# Reading a nanobody's grip on a DUF960 protein

The surface covered here belongs to a DUF960 domain-containing protein from Lactobacillaceae. It is a largely greasy patch of strands, edged by loops and by a short helical stretch rich in acidic residues. The binder is a nanobody that lays its three CDR loops and one framework residue across it. Every structure and every binding effect below comes from computer prediction; none has been measured in a laboratory.

Target sequence: MFQATDKRFATIAVASQLPDALIDALWLIIDHDLQGVFPLKNLLQFSIAANDQNNVQISFDSETTGDQIAIDTQAAYHTSYPETVLAYDDGHSQTILLPSDVDQD

Starting nanobody sequence: EVQLVESGGGLVQPGGSLRLSCVGSGRGLGIGIRGWYRQAPGQEPEFLARITILGKTKYADSVKGRFTISRDLAKSTVYLQMDYLKPEDTAVYYCNARLLFGGAEAWGQGTQVTVSS

Predicted complex (target, then binder):
Amino acid sequence: MFQATDKRFATIAVASQLPDALIDALWLIIDHDLQGVFPLKNLLQFSIAANDQNNVQISFDSETTGDQIAIDTQAAYHTSYPETVLAYDDGHSQTILLPSDVDQD
Amino acid sequence: EVQLVESGGGLVQPGGSLRLSCVGSGRGLGIGIRGWYRQAPGQEPEFLARITILGKTKYADSVKGRFTISRDLAKSTVYLQMDYLKPEDTAVYYCNARLLFGGAEAWGQGTQVTVSS
Repeated sequence: MFQATDKRFATIAVASQLPDALIDALWLIIDHDLQGVFPLKNLLQFSIAANDQNNVQISFDSETTGDQIAIDTQAAYHTSYPETVLAYDDGHSQTILLPSDVDQD
Repeated sequence: EVQLVESGGGLVQPGGSLRLSCVGSGRGLGIGIRGWYRQAPGQEPEFLARITILGKTKYADSVKGRFTISRDLAKSTVYLQMDYLKPEDTAVYYCNARLLFGGAEAWGQGTQVTVSS
């Protein structure tokens, strides 16, 4: 799952709440830090939080291995950023989305 | 084009079982399938079961313990396992989804379930 492709998308909710640099960082993490390291399922869960420098830390918990990766970025953290961001591969395209894109209230 | 297709309906005796499937065709639609409703003639639609994006389930009291929602994200499919069926379960069964791009809802055309001797 999540082999690199030109069919990668983000929902309107993601694009309106995260800067492009963090969206790009999620794809780079998938391609360079996760692919070939963890067995990836169709749905990946990421957490967005502030690190000790008040910059964004993106973390991934492997459901299958129990291992965790945390990647620090240089982007300043804002409390408006979503805490949970998901990536979904349906076998044709890959989409970054928020839980609120499916679950209502 | 975005479509939801329900299947697995039919005629079954009281106490029997059926498994309904809801298949989504369209970009990202499989993760958007949320749950199941039913409608009998002359009645309001009734919520039955829902699954959240992270897999948490909710059931209407009328079906709790008898119906089970599940999904297979690799097949873009959500299921409703229906056990211990009763005549009052007779209805058209629908699945619904939230579209990822635009936020609208989609509904299938429904599948008939008839529970009769």

Residues are numbered sequentially along each chain. In the starting model, the binder's I31, I53, L54 and L73 cover the target's L43, Q45, L86, Y88 and L97. The binder's R34 and R98 reach V102, near the acidic D101, D103 and D105, while its L100 and F101 meet L97, T11 and T95. This nanobody is the first parent sequence. Each mutant is compared with the current parent, which changes only when a mutant is predicted to do better.

## R27->F

Q: Had R27->F been made in CDR1 of the parent sequence, would the binder have held onto the target more firmly?

A: No, far less firmly, by prediction, so the parent stays. R27 lies against the target's F9 and S93. With F27 the model finds no placement it trusts, so any new contacts are unknown. Phenylalanine could stack on F9, but it gives up arginine's charge and long, flexible chain, which probably matter here.

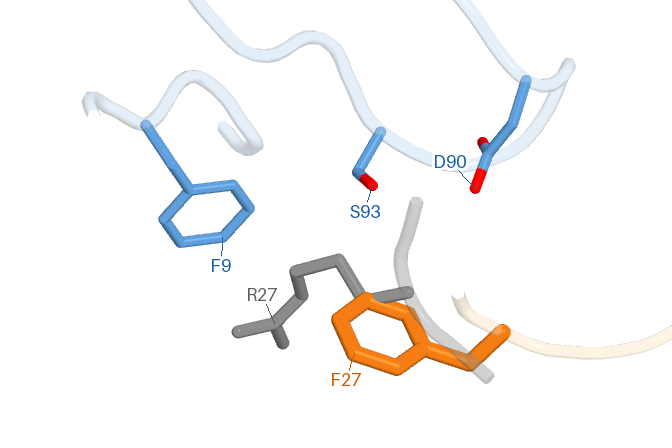
Close-up of R27->F with the target's F9, D90 and S93; the old side chain is gray, the new one orange and the target's residues blue. Here and below, any dashes link polar atoms that lie close in one sampled model; a bond that most other predictions lack is treated as absent in the text.

## L54->V

Q: Could you give a verdict on L54->V in CDR2: a help, a hindrance, or neither for binding the target?

A: A large hindrance, as modelled, and the mutation is dropped. L54 rests on the target's Q45 and L86. Valine is also greasy but shorter, and the complex is no longer predicted with confidence. The likely loss is reach across this patch.

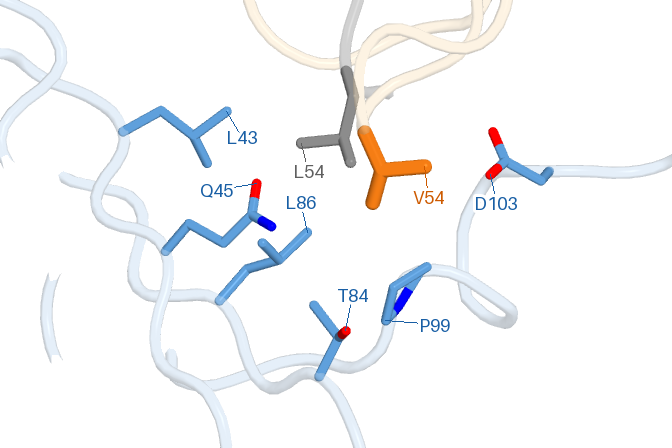
Close-up of L54->V with the target's L43, Q45, T84, L86, P99 and D103.

## I31->L

Q: Rate I31->L, in CDR1, as positive, negative, or null for affinity.

A: Strongly negative, most likely, so I31 is kept. It nestles against the target's L43 and Y88. Leucine has the same size and greasiness, yet the predicted pose becomes unreliable. Side-chain shape is the main difference, so the fit here may be tight.

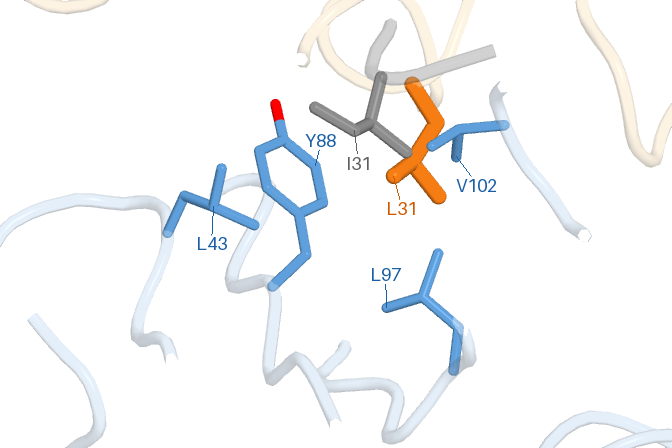
Close-up of I31->L with the target's L43, Y88, L97 and V102.

## I31->M

Q: What is your best estimate of whether I31->M strengthens, weakens or preserves binding to the target?

A: It weakens it greatly, by this estimate, and the parent sequence is unchanged. The side chain at stake is again the one against the target's L43 and Y88. Methionine is greasy but longer and more flexible, and the model cannot place the mutant with confidence. Greasiness alone does not seem to be enough at this position.

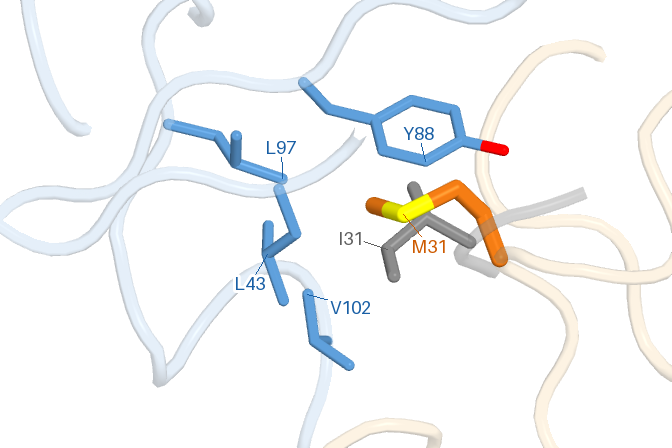
Close-up of I31->M with the target's L43, Y88, L97 and V102.

## L100->P

Q: Would L100->P, in CDR3, make the binder hold the target more firmly?

A: No, less firmly, according to the prediction, so L100 remains. In the parent it covers the target's L97. P100 loses that contact and only grazes D101, while the binder's R98 comes away from V102. New contacts from R27 to H92, I53 to L43 and L54 to P99 do not make up for this. Proline is smaller and rigid, which may be what disturbs the loop.

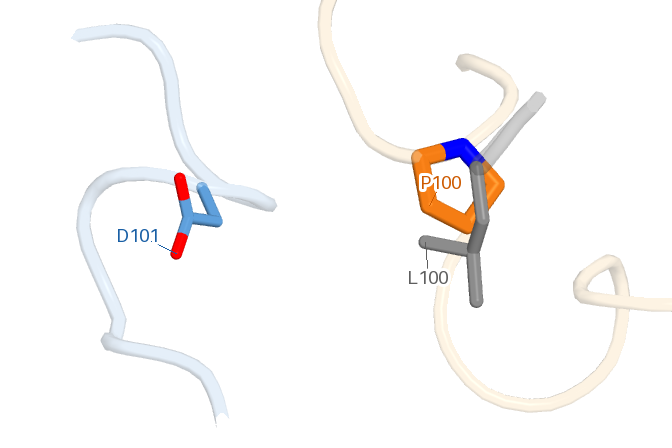
Close-up of L100->P with the target's D101, the old binder laid onto the new pose.

## G30->V

Q: What is your verdict on G30->V in CDR1: helpful, harmful, or neither?

A: Very harmful, in the model, and the glycine is kept. G30 has only a marginal contact with the target's Y88, so little is lost directly. Valine adds bulk where there was no side chain, and that may be what leaves the mutant without a dependable pose.

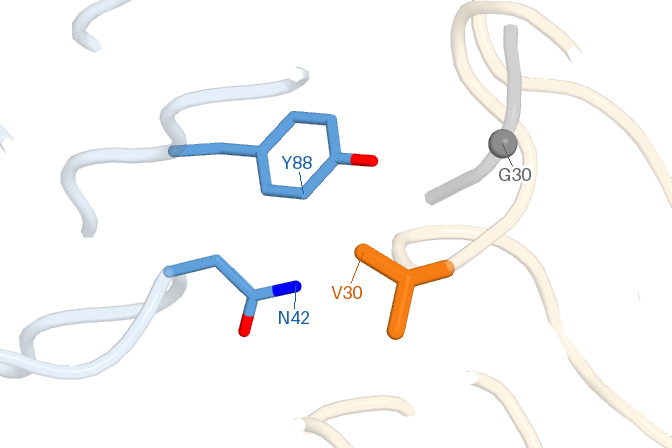
Close-up of G30->V with the target's N42 and Y88.

## R34->M

Q: Is R34->M, in CDR1, positive, negative, or null for affinity?

A: Most likely negative, and by a wide margin, so the parent keeps R34. Its side chain hydrogen-bonds to the backbone of the target's V102 and also lies against that residue. Methionine can offer greasy contact but no charge and no comparable hydrogen bond. The model gives no trustworthy complex, which fits a need for arginine's polar end.

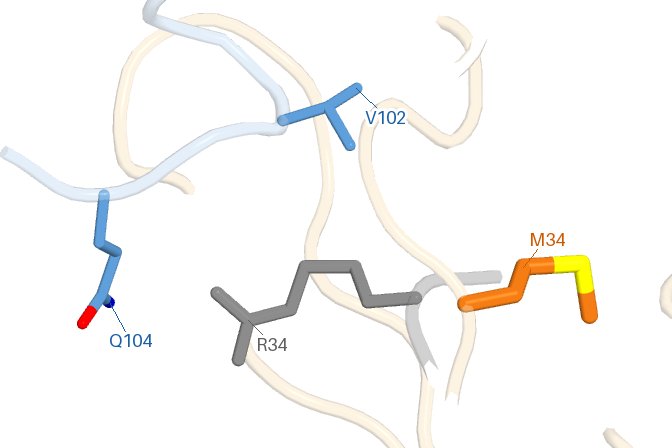
Close-up of R34->M with the target's V102 and Q104, the mutant laid onto the earlier design's pose.

## E105->N

Q: Does E105->N, in CDR3, strengthen, weaken or preserve binding, by your best estimate?

A: It weakens it a great deal, by this estimate, and E105 stays. The contacts do not explain why: E105 has no steady partner on the target, and the mutant's pose is too uncertain to interpret. The mutation removes a negative charge, but how that would matter is unclear.

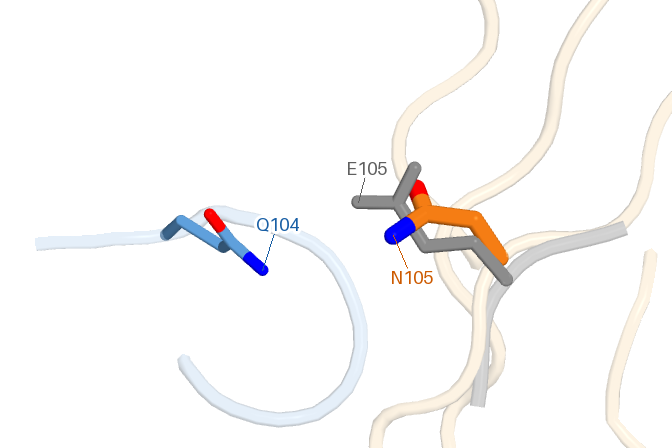
Close-up of E105->N with the target's Q104, the mutant laid onto the earlier design's pose.

## R27->N

Q: With R27->N in CDR1, would the binder be expected to grip the target more tightly?

A: No, much less tightly, is the expectation, and the parent sequence stands. The arginine's contacts with the target's F9 and S93 are again at risk. Asparagine is polar but short and uncharged, and no confident complex emerges. Like phenylalanine here, it lacks arginine's long, charged chain, a plausible shared reason for both results.

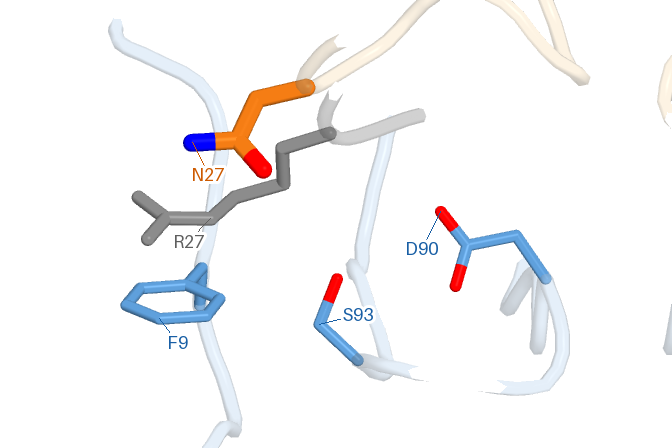
Close-up of R27->N with the target's F9, D90 and S93, the mutant laid onto the earlier design's pose.

## L54->M

Q: Does L54->M, in CDR2, come out as a help, a hindrance, or neither?

A: A hindrance, by prediction, so L54 is retained. M54 still covers the target's Q45 and L86, and the binder's I53 even gains L43. The contact list therefore does not explain the drop. Methionine's greater flexibility may make the same contacts more costly to hold.

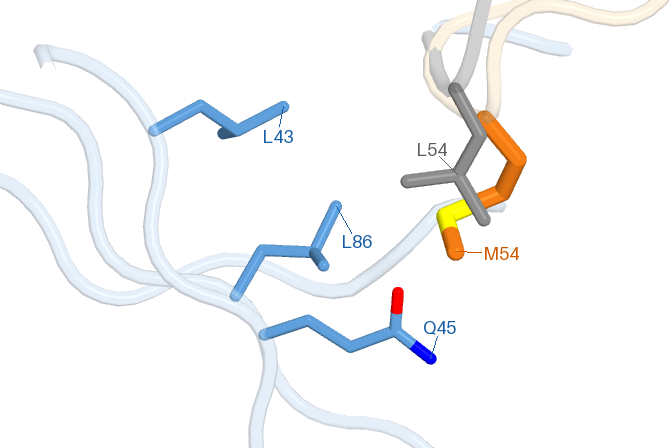
Close-up of L54->M with the target's L43, Q45 and L86.

## L99->F

Q: How would you rate L99->F, in CDR3: positive, negative, or null for affinity?

A: Strongly negative, most likely, and the parent is left as it was. L99 is only at the fringe of contact, near the target's D101, so the interface gives little explanation. Phenylalanine is larger and may upset the loop itself, but with no reliable pose that remains a guess.

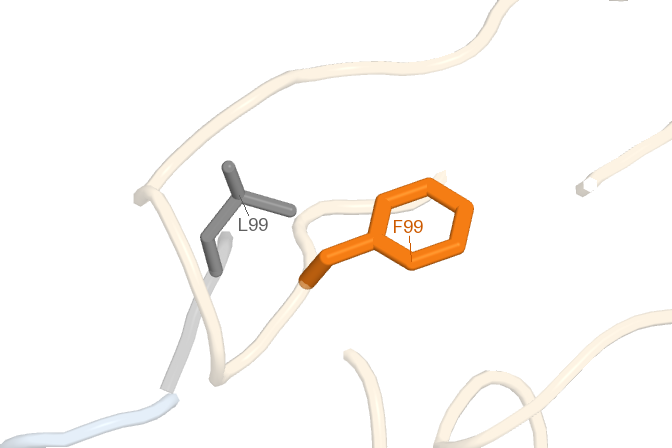
Close-up of L99->F, where no target residue is close enough to be drawn.

## G28->L

Q: Is binding strengthened, weakened or preserved by G28->L in CDR1?

A: Weakened severely, by this estimate, so G28 stays. The backbone of G28 hydrogen-bonds to the target's D90. Leucine still has a backbone, but it adds a bulky side chain to a spot that had none. That may keep the loop from approaching as before; the model no longer settles on a pose.

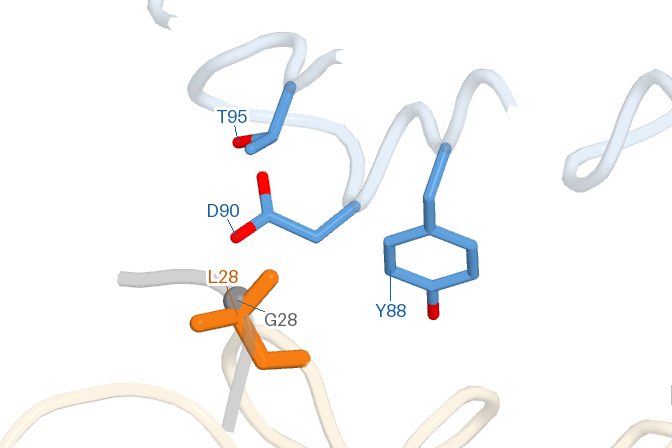
Close-up of G28->L with the target's Y88, D90 and T95.

## R98->G

Q: If R98->G were made in CDR3, would the hold on the target become firmer?

A: No, far weaker, in the prediction, and R98 is kept. Its side chain lies against the target's V102, in an acidic neighborhood. Glycine removes both that contact surface and the positive charge, a likely reason the complex is no longer modelled with confidence.

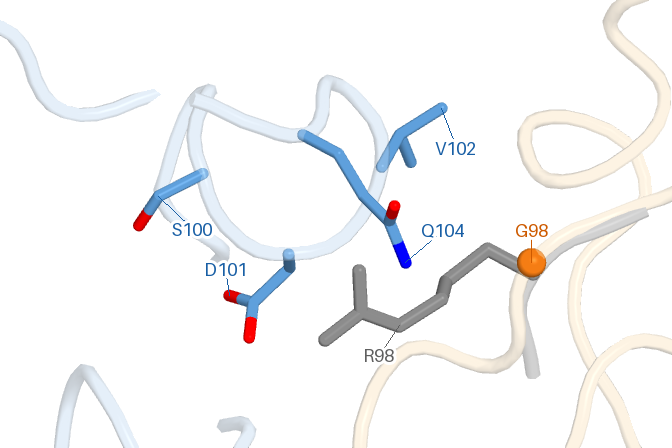
Close-up of R98->G with the target's S100, D101, V102 and Q104, the mutant laid onto the earlier design's pose.

## L100->I

Q: What would you call L100->I in CDR3: a help, a hindrance, or neither for binding?

A: A large help, as predicted, so this mutant becomes the parent sequence. L100 covers only the target's L97; I100 keeps that contact and adds T11 and D101. Isoleucine is as greasy and as large as leucine, so its different shape probably suits this spot better.

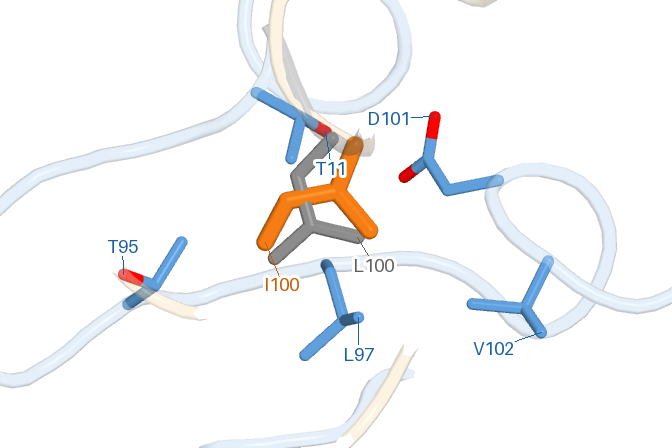
Close-up of L100->I with the target's T11, T95, L97, D101 and V102.

## T52->Y

Q: Now with I100 in the parent, is T52->Y, in CDR2, positive, negative, or null for affinity?

A: Positive, most likely, and Y52 is carried forward alongside I100. T52 scarcely meets the target's D103, whereas Y52 lies firmly against it. Elsewhere, the binder's R98 gains a hydrogen bond to the backbone of D101, and I100 reaches T95. Tyrosine's larger aromatic side chain plausibly supplies the missing surface.

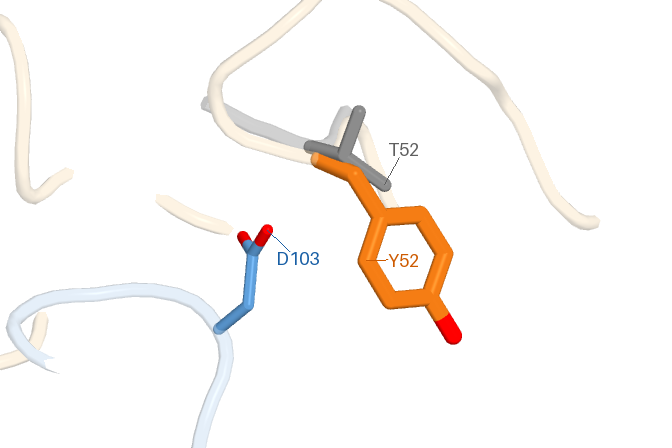
Close-up of T52->Y with the target's D103.

## R34->I

Q: In the parent carrying I100 and Y52, would R34->I strengthen, weaken or preserve binding?

A: Weaken it greatly, by this estimate, so R34 stays. In this parent its side chain hydrogen-bonds to the backbone of the target's V102 and Q104, and forms a salt bridge with D105. Isoleucine can do neither, and the predicted pose loses its reliability. Methionine shares that lack, which fits its similar result.

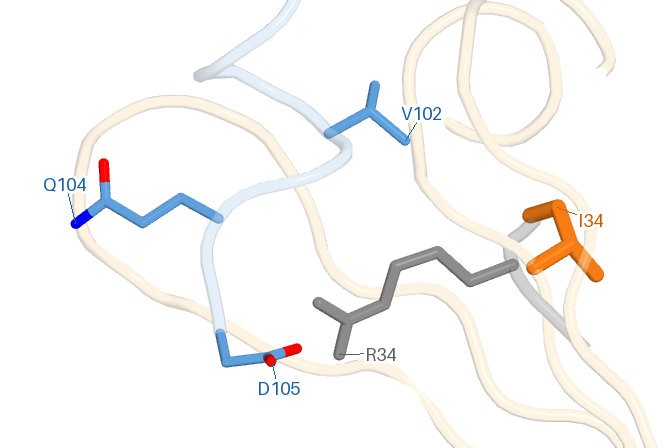
Close-up of R34->I with the target's V102, Q104 and D105, the mutant laid onto the earlier design's pose.

## The best design and what this target wants

The best predicted design carries L100->I/T52->Y and is expected to bind far better than the starting nanobody.

Final nanobody sequence: EVQLVESGGGLVQPGGSLRLSCVGSGRGLGIGIRGWYRQAPGQEPEFLARIYILGKTKYADSVKGRFTISRDLAKSTVYLQMDYLKPEDTAVYYCNARLIFGGAEAWGQGTQVTVSS

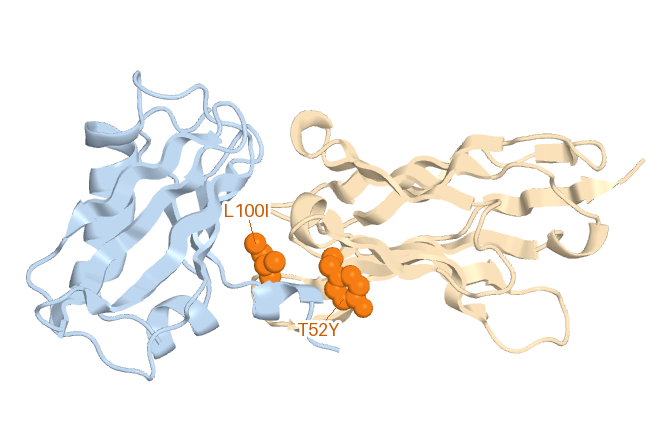
The whole final complex, with the target pale blue, the binder pale orange and the side chains that differ from the start shown as orange spheres.

Q: What do the predictions favor in a binder for this target?

A: They favor shape-matched greasy side chains over the strands. I31 sits on the target's L43 and Y88, and neither leucine nor methionine replaces it well. L54 covers Q45 and L86 better than valine or methionine does. At position 100, isoleucine is favored over leucine, and proline is disfavored. I53, L73 and F101 also carry contacts, but no mutation tests them.

Toward the acidic edge, they favor positive charge and hydrogen bonding. R34 outperforms both methionine and isoleucine, and R98 outperforms glycine. Y52 adds useful surface against D103. At the other side, R27 is preferred to phenylalanine or asparagine beside F9.

What to avoid, on this evidence, is bulk at G28 and G30, and the loss of arginine at 27, 34 or 98. E105 and L99 are also best left alone, although their contacts do not show why. A residue can matter to the prediction without visibly touching the target.